A lone tryptophan lies among the strands, loops and helical residues that form this site on the target protein, Seg. The site mixes nonpolar side chains with several glutamates.

Target sequence: MTLKRRSVSGKKGLVMVWKGVIIEESLEDASLLDSVSLVGYAESFLEEEEGKGVMRFHHFELTDEKKEWFVREAERCLKHGWYIHIGKDDILVVIFKERSFKFSSSEKEKLEEARKYGISVGVIREQMPFEELLKDPFY

Starting minibinder, 66 residues: QDNRPLTPEEQAFVDYLEARKREIYAEAPSEEVAREQFRNLVAYMKYLFGGPLSKSAQREIRRLLQ

Predicted structure:
Amino acid sequence: MTLKRRSVSGKKGLVMVWKGVIIEESLEDASLLDSVSLVGYAESFLEEEEGKGVMRFHHFELTDEKKEWFVREAERCLKHGWYIHIGKDDILVVIFKERSFKFSSSEKEKLEEARKYGISVGVIREQMPFEELLKDPFY
Amino acid sequence: QDNRPLTPEEQAFVDYLEARKREIYAEAPSEEVAREQFRNLVAYMKYLFGGPLSKSAQREIRRLLQ
């Protein structure tokens, strides 16, 4: 199956930043959204005609200075069974409720460990396209 | 009612969702968990699809969500 991915335009200069996606519905504490630089947005609906079952995808950027703080806050703010990712320079950090994983594209065992953990907490396989997120954190 | 055929991309999308529904419902610890996981899958996969879905495709997806 070939899926057309949403384009997020804007090479915001040449500053190296962490990039990620927050699903608004994944948060117990939505104030996390106020702490990052939002650079894109999309919605999907389960029932488009009725506007029901919305999932809100926030694309964001984050400086190196804020990265460690963000990881701890995301672990706190997330609902059980969801994750947030941030990516930069062939490194992906995957943040679950109270646990996070960090790996590069060459560290396939660590990637699979993170995916296995996600499955154990109820995340479906399709929501964890870590290989694609390493290539494009806004996938 | 107008029943336009699904595009090849839409047909592949619906077929994928149907196959995954069967797997999710077979493996989940309860029907409630399966329903929630499948609803999350549908919303996420619509996001990845990225383009508008025809009324025919939306109808097929709605049937799967029942």

Nothing here comes from a binding experiment: every structure and outcome is a computed prediction. The binder meets the target mainly through helix 2, with help from helices 1 and 3. Each mutant carries replacements in the binder and is compared with the parent, the best design up to that point.

Binder N40 in helix 2 rests against target W82, and binder L65 in helix 3 against target L46. Should you expect N40D/L65E to boost binding?

Result: No, expect a steep decline. The mutant has no reliable modelled position on the target. Added negative charge may suit this glutamate-rich site poorly, but the pair does not show which replacement is responsible.

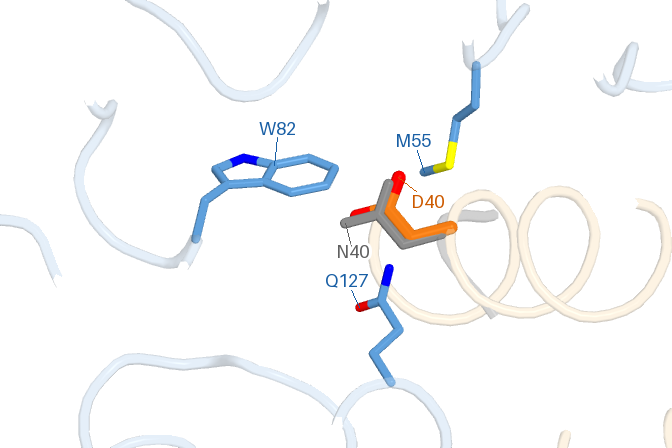
N40D near target M55, W82 and Q127, with the old side chain gray, the new one orange and target residues blue. In every panel, a dashed line is a polar contact in that particular model; the description keeps to bonds found in a majority of the models.

Binder R20 in helix 1 forms a salt bridge with target E126 but lies near the positive target R125. Binder L41 in helix 2 touches target I124 and E126. How, does R20M/L41F change binding?

Result: It boosts predicted binding, and the mutant becomes the parent. M20 still touches target E126, while F41 keeps the leucine's partners and adds target Q127. Binder I24 now meets target I124, although binder Y16 loses its hydrogen bond to target E126. Relief of repulsion from target R125 and broader packing may both contribute.

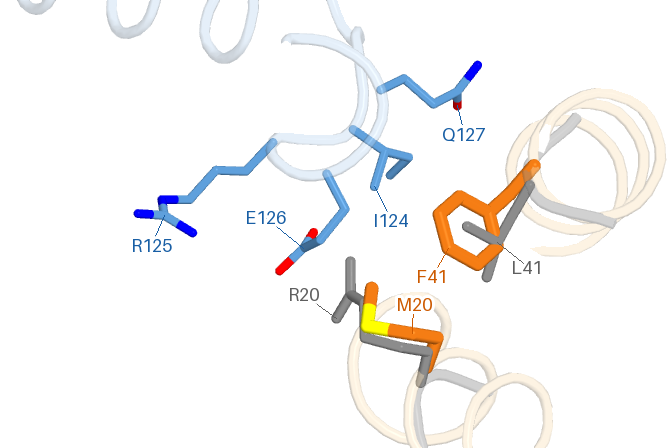
R20M/L41F with target I124, R125, E126 and Q127.

Binder Y47 in helix 2 lies against target strand residues A42 and F57 and hydrogen-bonds to target H59. Does Y47G make the association less stable?

Result: Yes, the predicted association is far less stable, and no dependable arrangement emerges. Glycine removes the whole side chain and may also loosen the helix.

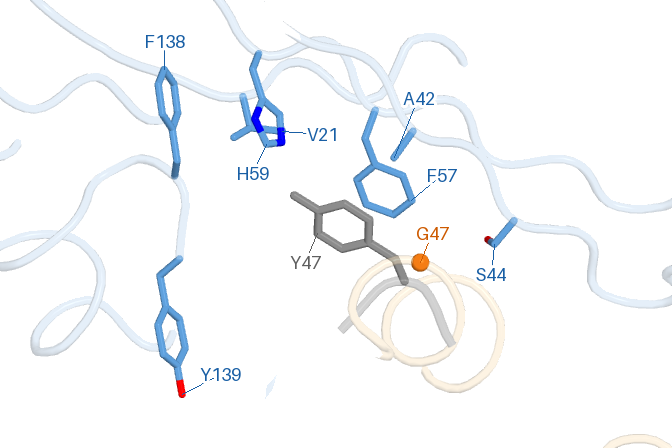
Y47G with target A42, F57 and H59.

Binder N40 contacts target W82, and binder Y47 contacts target A42, F57 and H59. What is your verdict on N40F/Y47M: tighter, looser or the same?

Result: Much looser, by prediction. The binder's placement is too uncertain to read new contacts. Added bulk at position 40, the missing ring and hydroxyl at 47, or both could be the cause.

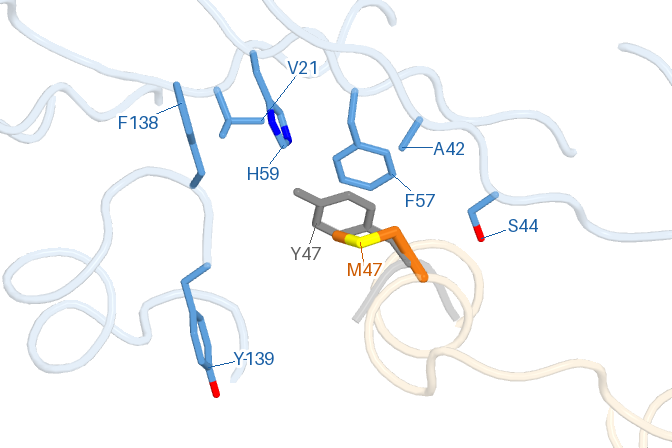
Y47M beside target A42, F57 and H59.

Binder Y44 in helix 2 leans on Q127, in a helix of the target. Is binding better after Y44Q, or not?

Result: Not better; it is predicted to be worse. Q44 keeps the contact with target Q127 and even adds a hydrogen bond to it. That bond apparently cannot make up for the tyrosine's broad packing surface.

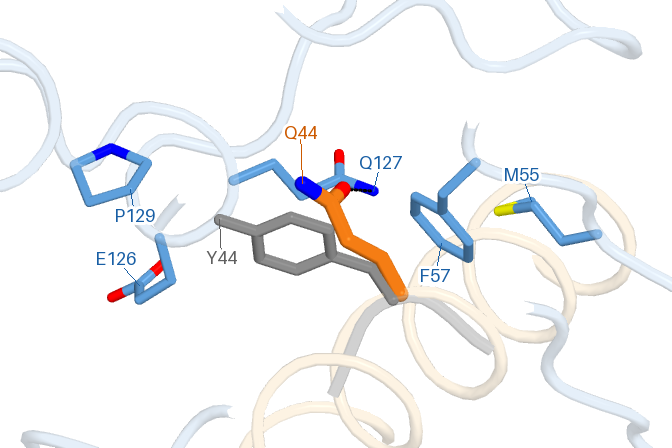
Y44Q with target F57, E126 and Q127.

In the parent, binder N40 sits against target W82 and binder Y44 against target Q127. Should you expect a boost from N40L/Y44F?

Result: No, expect a large drop in binding. Both old contacts survive, L40 adds target M55, F44 adds target F57, and binder R62 gains a salt bridge to target E49. These gains do not explain the decline.

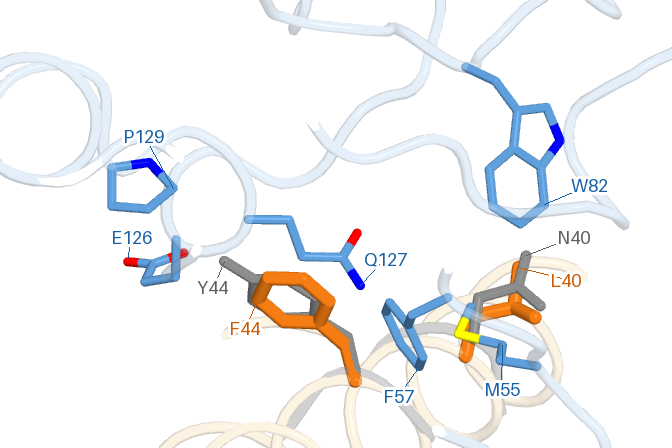
N40L/Y44F with target M55, F57, W82 and Q127.

Y47L puts a branched, nonpolar side chain where the binder's tyrosine meets target A42, F57 and H59. Does it make the association less stable?

Result: Yes, modelled stability falls sharply, with no convincing bound arrangement. Leucine cannot hydrogen-bond to target H59 and probably fits the strand surface less well than a flat ring.

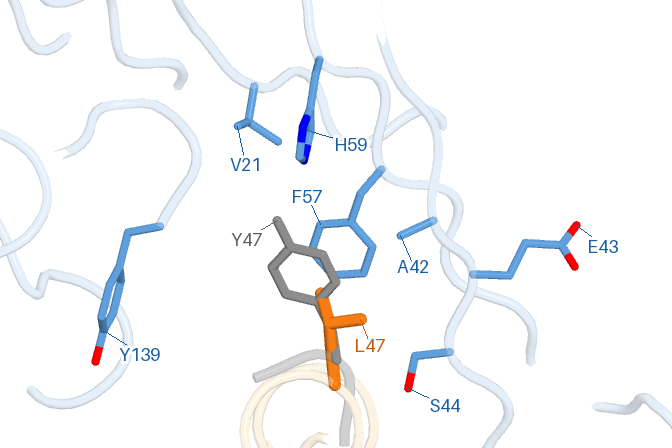
Y47L among target A42, S44, F57 and H59.

In helix 3, binder K55 only grazes target E49, while binder L65 rests on target L46. Is binding tighter, looser or the same with K55L/L65E?

Result: Far looser in the prediction. L55 finds no lasting partner, and E65 just brushes target E47. Binder R39 gains a salt bridge to target E47, but it and binder V42 both lose target L46. A glutamate beside this acidic loop is a plausible culprit, though L65E is not tested alone.

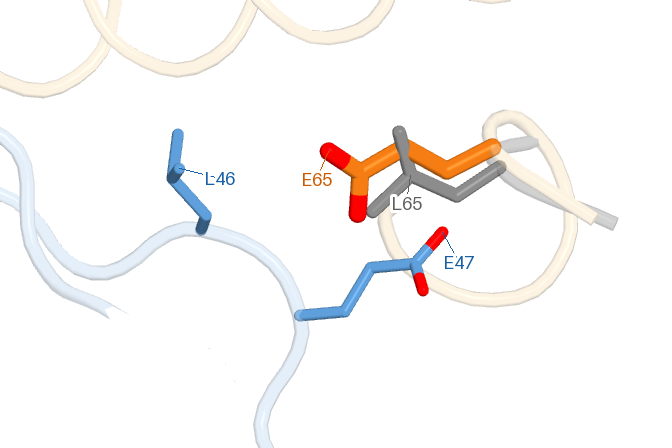
L65E with target L46 and E47.

Y44W enlarges the binder ring that touches target Q127. Is binding better afterward, or not?

Result: Not better; predicted binding is much worse. W44 reaches target I23 and F57 as well as Q127, while binder Q37 loses contact with target I124. The larger ring may nudge helix 2 out of position.

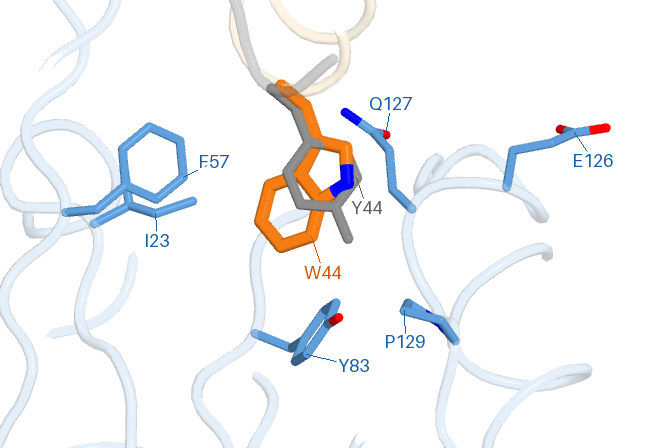
Y44W with target I23, F57 and Q127.

Binder Y16 in helix 1 hardly reaches target E126, whereas binder Y47 engages target A42, F57 and H59. Does Y16H/Y47W improve binding, or not?

Result: It does not; the computed outcome is far worse, and the binder cannot be placed with confidence. Tryptophan lacks the hydroxyl and may be too bulky here, but a contribution from Y16H cannot be excluded.

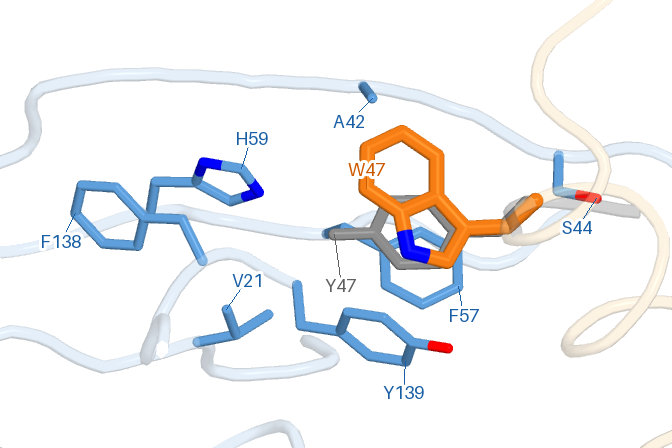
Y47W near target A42, F57, H59 and Y139.

N40L alone swaps the binder amide next to target W82 for a nonpolar group of similar size. Should you expect it to boost binding?

Result: No, expect a severe decline. L40 touches target M55 and W82, but binder Q37 loses both its hydrogen bond to the backbone of target G122 and its contact with target I124. A polar amide at 40 may help seat this part of the helix. N40L could therefore account for the N40L/Y44F result by itself.

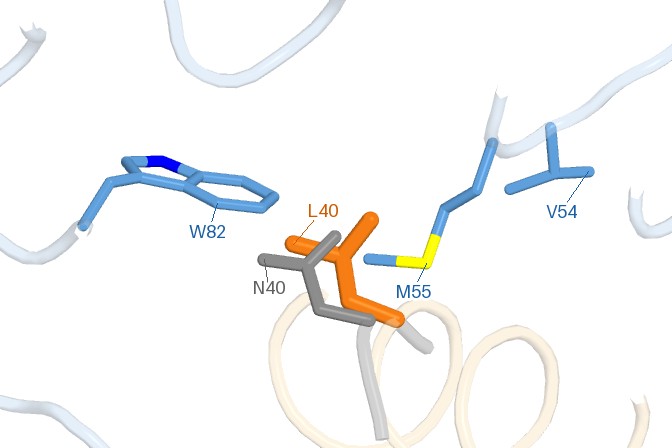
N40L with target V54, M55 and W82.

Y47V shortens the binder side chain that spans target A42, F57 and H59. Briefly, how does it change binding?

Result: It greatly erodes predicted binding. V47 touches target E43, S44 and F57, giving up target A42 and the hydrogen bond to target H59. Valine seems too short for the position, and it also tends to disfavor helices.

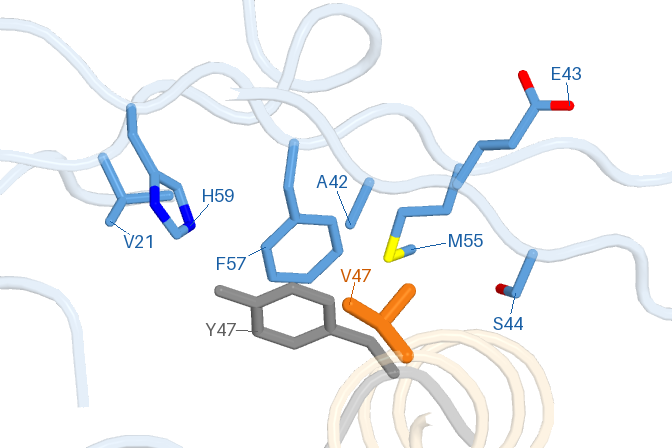
Y47V with target A42, E43, S44, F57 and H59.

Binder A43 in helix 2 makes a backbone hydrogen bond to target S44 and touches target L46 and M55. Does A43Y make the association less stable?

Result: No, the modelled association becomes more stable, and this mutant takes over as the parent. Y43 keeps those contacts, adds packing with target F45 and G53, and hydrogen-bonds to target E49. Binder R39 trades its contact with target L46 for a salt bridge to target E49. The tyrosine probably fills space along the loop that alanine leaves empty.

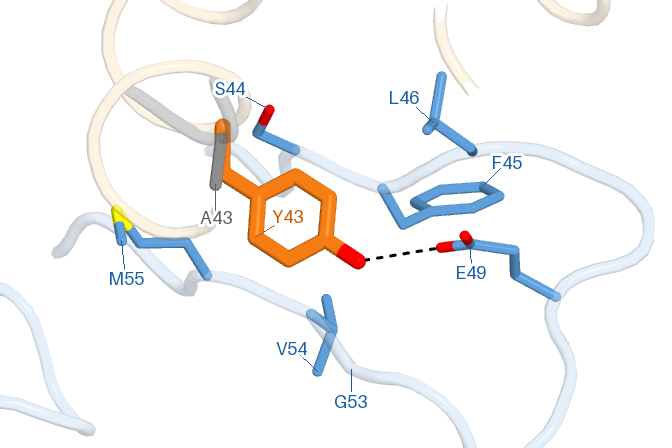
A43Y with target S44, F45, L46, E49, G53 and M55.

Binder Y47 lays its ring on target A42 and F57 and hydrogen-bonds to target H59. What is your verdict on Y47F: tighter, looser or the same?

Result: Looser, as computed. F47 retains both packing partners but loses the bond to target H59. Since only the hydroxyl is removed, that bond likely matters in its own right.

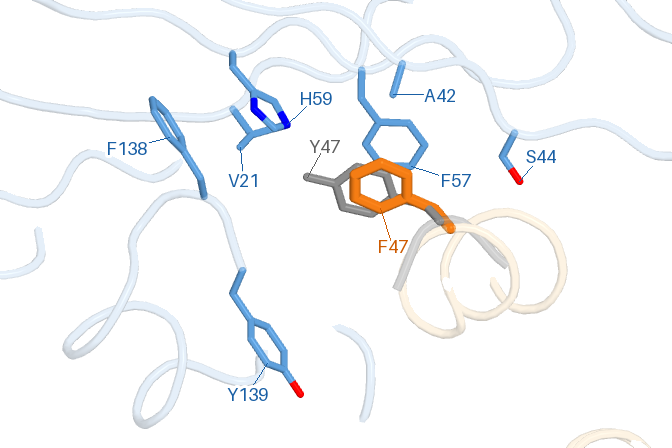
Y47F alongside target A42, F57 and H59.

Binder Y43 lines the target loop around F45, L46 and E49, and binder Y47 meets target A42, F57 and H59. Is binding better after Y43Q/Y47Q, or not?

Result: Not better; it is predicted to be far worse. Q43 gains a hydrogen bond to the backbone of target G53 but loses target F45 and E49. Q47 keeps only target F57. Glutamine's polar tip seems a poor substitute for tyrosine, though the share of each position is unknown.

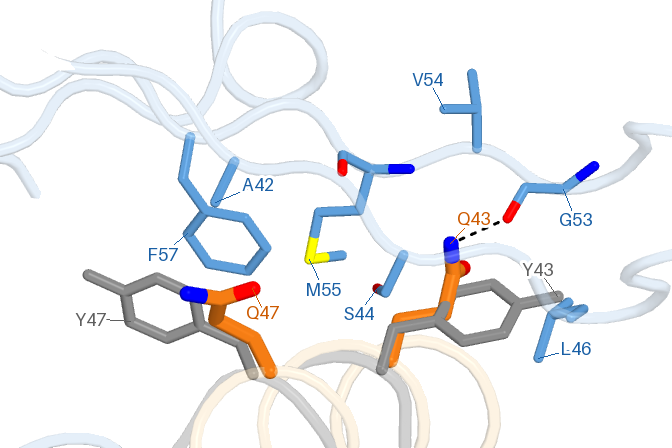
Y43Q/Y47Q with target S44, L46, G53, M55 and F57.

In the current parent, binder N40 touches target M55 and W82. Should you expect N40Q to boost binding?

Result: No, expect essentially no change, so the parent stays. Q40 touches the same residues. Binder Q37 loses target I124, while binder R62 gains packing with target E48. A longer side chain appears to be tolerated when the neutral amide remains.

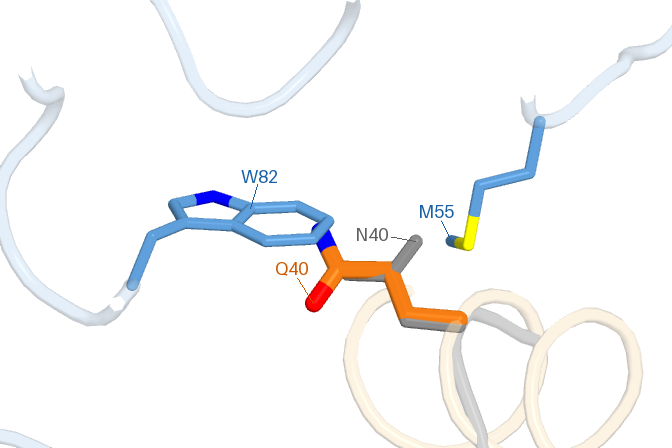
N40Q with target M55 and W82.

The best design overall carries R20M/L41F/A43Y and is predicted to bind far better than the start: QDNRPLTPEEQAFVDYLEAMKREIYAEAPSEEVAREQFRNFVYYMKYLFGGPLSKSAQREIRRLLQ

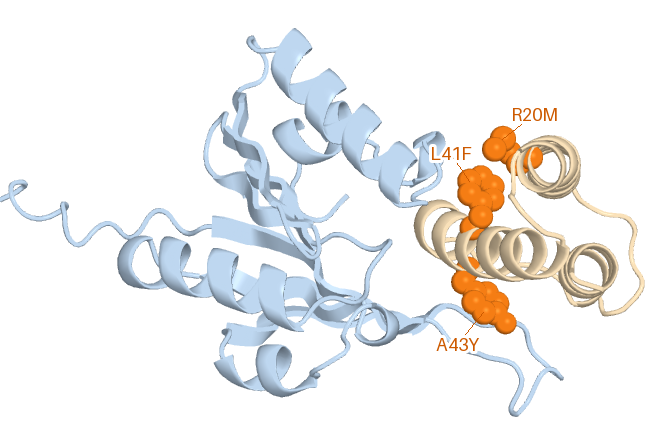
The final complex, with the target pale blue, the binder pale orange and the side chains changed by R20M/L41F/A43Y as orange spheres.

The predictions favor an aromatic face on binder helix 2. Position 47 needs tyrosine, with its ring on target A42 and F57 and its hydroxyl toward target H59. Tyrosine also suits position 43, along the target loop at F45, L46 and E49, and position 44, beside target Q127. Binder M20 and F41 are favored as a pair, facing target I124, E126 and Q127. Next to target W82, position 40 does best with a neutral amide, either asparagine or glutamine.

The predictions argue against replacing binder Y47, placing leucine at 40, or putting glutamine or tryptophan at 44. Acidic residues at 40 and 65 also look unfavorable, although that evidence comes only from double mutants. Extra contacts alone are a poor guide, since several mutants gain them and still lose predicted binding.